Designing an antibody Fv against a bacterial GIY-YIG nuclease family protein

Target sequence: MASIGKYNETYFRNHPEEAEKDGVLYGIVLVNKKTFERECLKVGIASGKDWRHVIKRSGGFKGYDIRIQKTWSDTLYHVWIQEQYLHEIYKHDKYEPKVKFGGHTECFKIDSLILQDFPKNSS

Starting Fv, numbered sequentially along each chain: VH: EVQLLESGGGLVQPGGSLRLSCAASGFTFSNYTMSWVRQAPGKGLEWVSTIIPLGDYTYDAESVKGRFTISRDNSKNTLYLQMNSLRAEDTAVYYCAKLGFNPDGDDDDDEPAPWGQGTLVTVSS VL: QSALTQPRSVSGSPGQSVTISCTGTRSDVGSLHSVSWYQQHPGKAPKVIIYDDSKRPSGVPDRFSGSKSGNTASLTISGLQAEDEADYYCSALLIFAYLFGGGTKVTVL

Predicted structure:
């Protein structure tokens, strides 16, 4: 089964048809289902026009309710490289969720400003 | 060792055009986001423009938007800046810069490249 | 106008320490990220002396140190030497853009 974590610069250079597909950069709040605490932010990407399919594939971030905060749509390559920059710039805000799930390494402190640096959606 | 060598500067009249080049060596140029930064005589550093590795998305400072176009040729390890509608306030030494992280790498960045000597652009009537 | 504020000048005697501040001035910049510091002697190109807030490139002496808290970064030069007399600039990375300070002249008395 092919890994969905295969994105890198070399991959997109070798697969321009994938680079030009639709992508969505999303920012969500994870609310702990037991404590109701707004525990952390997560910033990720999804292929296609709708970020919700990532939630269904991953099992819905077990232990958490999800509150969408921001999205930005562009090509898959552009949302991927934007995600890489955001993760690098905000690397010191990284947060380890109390409940582990796929993608738990892409979480940030609830008071992080990472969502403020999302690109603006243009028409 | 990493090297960035700027060229193409010169004397040009207001309204004129000029194209700068930056030859890169010592690193995998096609993996890095690249920028132009300028310094007017006796002044500080000012960011001009940035281009991502595939070259199809760029970011420009407001002062140059619509007049300057950053581009790259990854097969030649060369960064370019096309400057049109030049103004006296564009007079500066222009440097190219490698951003300090590789999108393909882990969370730790590579060291930033040493800056070259730059190339002087003088816009004067 | 610079997006990052630095003092115009600082001075110290040989062997002393000087500290240069770099502060975000825009209300939409909550904290600085990926701060770099550049040393520039007259007539020369800028040289990176600190990157990623506090890291030193190979060959930069450990008497140069950087730190950051919130929207303020600091460069400290300890054991000040005559050759440290130069202009110093800070930068911060915004998404695909740089913010630069206006520069600080360090004078060695």

All structures and outcomes here are model predictions, and experiments might show something different.

Q: The first step substitutes a polar residue into CDR-H2. How does VH I52N fare?

A: It ranks far lower than the starting design, which remains the baseline. VH I52 lies against target Y77 and I81, while the asparagine variant yields no reliable pose. An amide may suit this hydrophobic patch poorly.

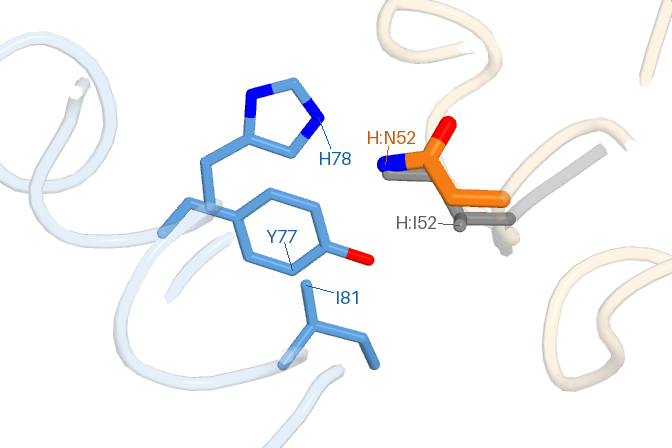
VH I52N near target Y77, H78 and I81, with the old side chain gray, the new one orange and target residues blue. These views use one predicted model apiece and draw its polar contacts as dashes; the description keeps to bonds found in a majority of the models.

Q: What does VH S30I do in CDR-H1?

A: Predicted binding is essentially unchanged, so serine stays. Both residues hydrogen-bond to target R13 through the backbone. Isoleucine also rests against R13, to no evident benefit.

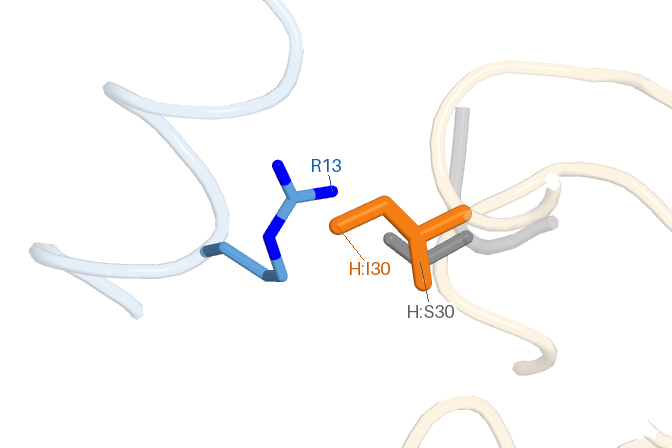
VH S30I beside target R13.

Q: How does VH P53D, in CDR-H2, compare with the baseline?

A: It is expected to hurt badly and is dropped. VH P53 touches target E9 and I81, but the variant cannot be placed with confidence. Aspartate might repel E9, and the loop may miss proline's rigidity.

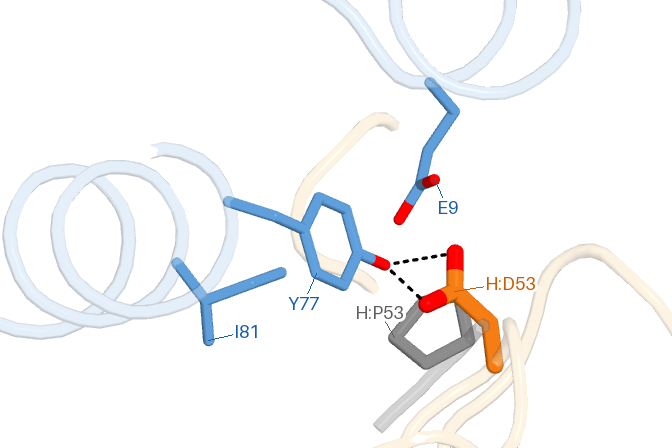
VH P53D with target E9, Y77 and I81.

Q: What happens when VH S30K brings a positive charge to CDR-H1?

A: The ranking hardly moves, and the baseline stands. Lysine keeps the backbone hydrogen bond and leans on target R13, bringing like charges together. Elsewhere, VH D104 gains a hydrogen bond to target T10, and VH L99 loses contact with target Y85.

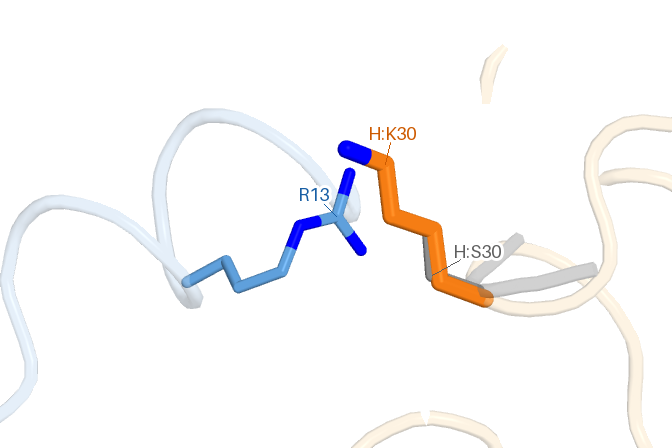
VH S30K next to target R13.

Q: Is VH T33A, also in CDR-H1, expected to help or hurt?

A: It is expected to help and becomes the baseline. Threonine presses against target Y85 and hydrogen-bonds to it, whereas alanine only grazes it. The VH L54 backbone gains a hydrogen bond to target E9, while VH I52 loses touch with target I81. The smaller side chain may let the neighboring loop settle more comfortably.

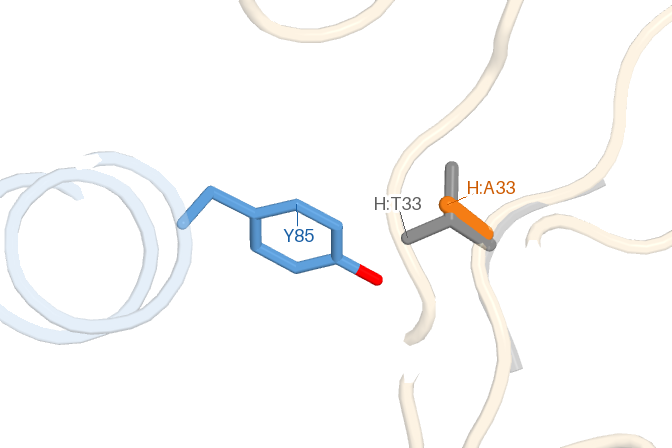
VH T33A beside target Y85.

Q: What is the effect of VL H33I in CDR-L1?

A: The modelled interaction gets weaker, so histidine is retained. Both side chains contact target I89 and Y90, but only histidine hydrogen-bonds to the I89 backbone. That bond probably supplies something hydrophobic contact cannot.

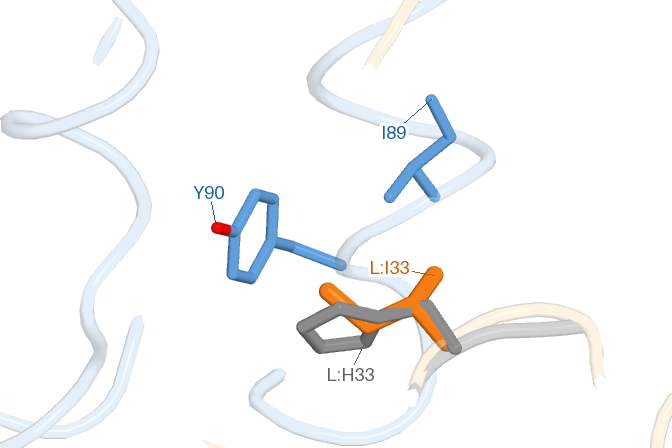
VL H33I with target I89 and Y90.

Q: Where does VL L93Y, in CDR-L3, rank?

A: It ranks about level with the baseline and is not kept. Leucine contacts target I89, and tyrosine reaches target Y85 as well. Gains elsewhere, including a hydrogen bond from VL H33 to target Y90, come with losses, including the bond from VH L54 to target E9. These may cancel out.

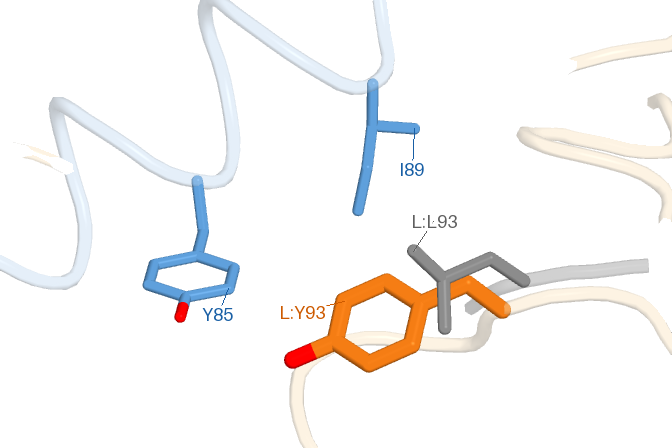
VL L93Y near target Y85 and I89.

Q: This step returns to VH position 33. What comes of A33H?

A: It is computed to be strongly unfavorable, and alanine stays. Histidine makes fuller contact with target Y85, but VH P53 loses target I81, and VH L54 loses both target R13 and its bond to target E9. With alanine ahead of threonine and histidine far behind, space here appears tight.

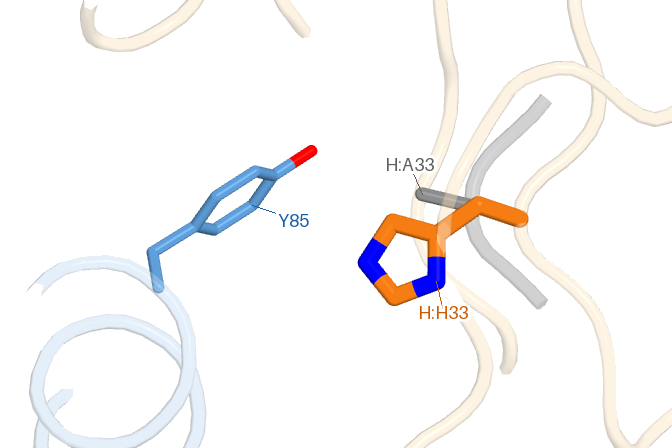
VH A33H beside target Y85.

Q: How does an aromatic ring fare in CDR-H2 with VH I52F?

A: Predicted binding is much weaker, so the substitution is discarded. In this baseline isoleucine contacts target Y77, whereas phenylalanine meets target H78 and I81 instead. Since asparagine also fares poorly, the position seems to need a compact hydrophobic shape.

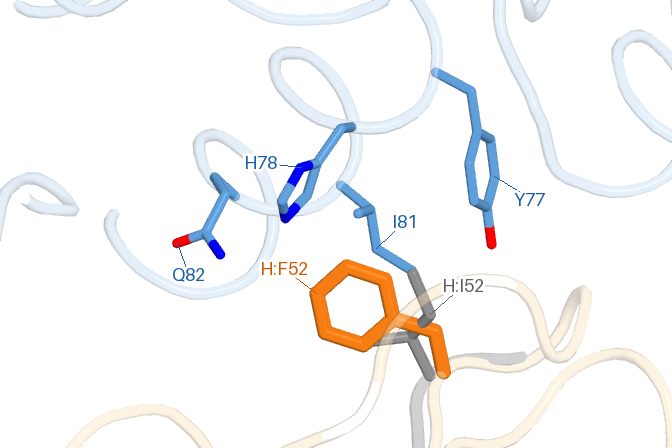
VH I52F among target Y77, H78, I81 and Q82.

Q: What does VH S30K do now that the baseline carries VH T33A?

A: Again it makes no real difference to the ranking and is left out. Here serine contacts target R13 and hydrogen-bonds to it through both backbone and side chain. Lysine gives up the side-chain bond and adds a like charge. The position appears tolerant, perhaps because the backbone bond survives in every variant tried.

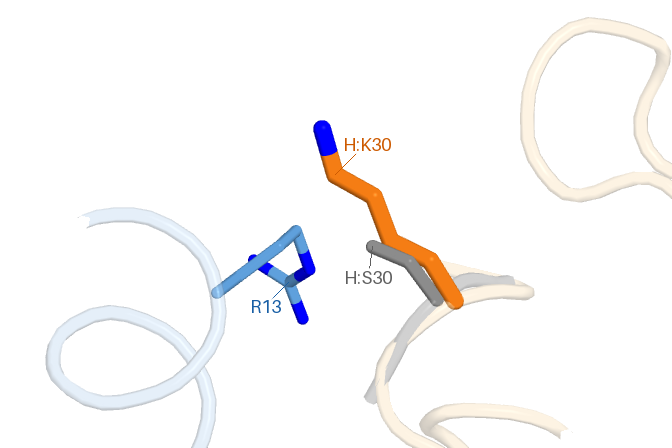
VH S30K alongside target R13.

Q: VH Y59F removes a hydroxyl from CDR-H2. What follows?

A: The design ranks lower, and tyrosine remains. VH Y59 hydrogen-bonds to target Q82 in the baseline, while phenylalanine has no lasting contact with the target. The missing hydroxyl is the likely cause.

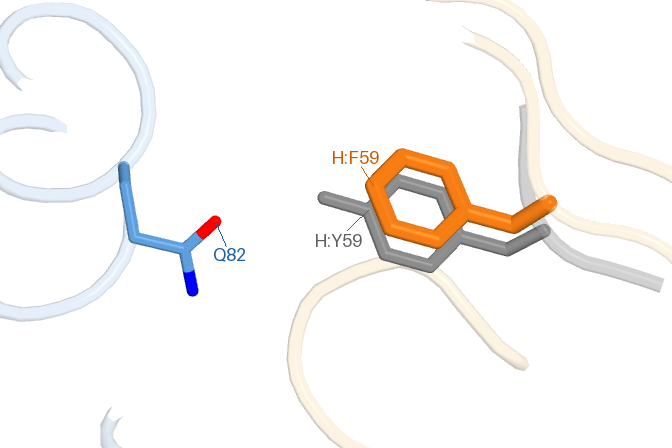
VH Y59F near target Q82.

Q: How does the interface respond to VL I95F in CDR-L3?

A: The modelled interaction weakens, leaving the baseline as it is. Isoleucine nestles against target L86, I89 and D117. Phenylalanine instead touches target Q82, Y85 and P119, with a backbone hydrogen bond to Y85, and VH L54 loses its bond to target E9. The new contacts apparently do not make up for leaving the aliphatic patch.

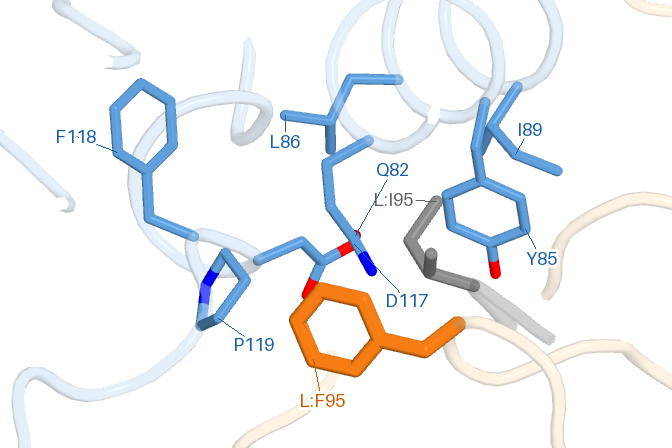
VL I95F with target Q82, Y85, L86, I89, D117, F118 and P119.

Q: What is the outcome of VH L54F in CDR-H2?

A: Predicted binding is stronger, and this becomes the baseline. Phenylalanine keeps leucine's contacts with target R13 and Y77, including the backbone bond to Y77, and extends to target F12 and A19. VH Y57 also gains contact with target W72 and a hydrogen bond to target D74. The backbone bond to target E9 disappears, as does the contact of VH I52 with target Y77. The ring plausibly fills this partly aromatic surface better.

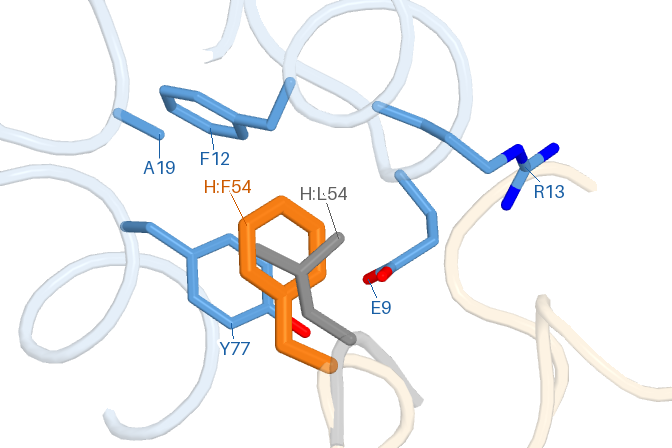
VH L54F among target E9, F12, R13, A19 and Y77.

Q: How does shortening a CDR-L3 side chain with VL L93A turn out?

A: It is computed to be favorable and is kept. Leucine rests on target I89, which alanine scarcely reaches. The contacts do not explain the gain, and because tyrosine ranks level with leucine, it is not a simple trend with size.

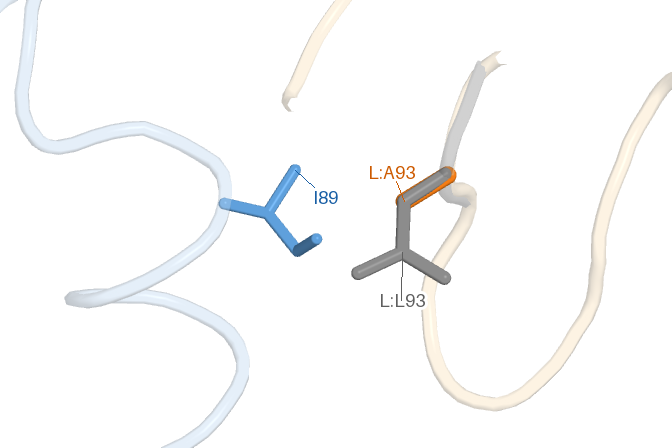
VL L93A beside target I89.

The best design combines VH T33A/L54F with VL L93A. It ranks far higher than the start and has a confidently predicted interface.

Final Fv: VH: EVQLLESGGGLVQPGGSLRLSCAASGFTFSNYAMSWVRQAPGKGLEWVSTIIPFGDYTYDAESVKGRFTISRDNSKNTLYLQMNSLRAEDTAVYYCAKLGFNPDGDDDDDEPAPWGQGTLVTVSS VL: QSALTQPRSVSGSPGQSVTISCTGTRSDVGSLHSVSWYQQHPGKAPKVIIYDDSKRPSGVPDRFSGSKSGNTASLTISGLQAEDEADYYCSAALIFAYLFGGGTKVTVL

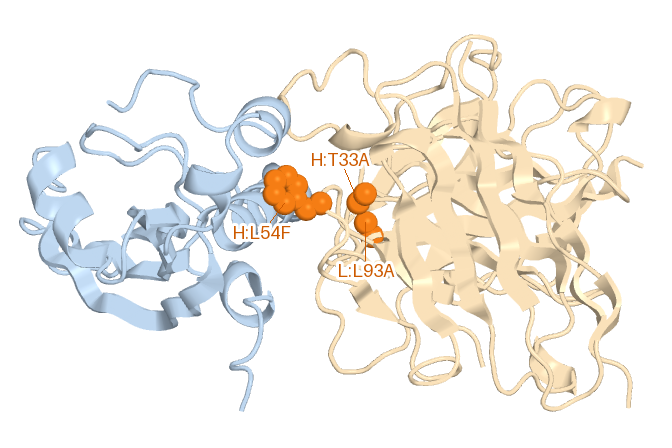
The final complex, with the target pale blue, the binder pale orange and side chains that differ from the start as orange spheres.

For this target, the predictions favor an aromatic ring at VH 54 against target F12, R13, A19 and Y77, with proline at VH 53 against target E9 and I81. They prefer isoleucine at VL 95 for target L86 and I89, and alanine at VH 33 and VL 93. Histidine at VL 33 is favored, probably for its bond to the target I89 backbone. VH I52 and Y59 also outrank their replacements, although neither keeps a steady target contact in the final model. VH 30 holds target R13 through its backbone and accepts varied side chains.

Other contacts are modelled but untested by substitution. These include VH Y57 with target W72, D74 and H78, VH F101 and VL F96 with target Y85, VH D104 with target N8, E9 and T10, and a salt bridge from VL D52 to target K91.

The predictions argue against asparagine or phenylalanine at VH 52, aspartate at VH 53, histidine at VH 33, phenylalanine at VL 95, and removing the hydrogen-bonding groups at VL 33 or VH 59.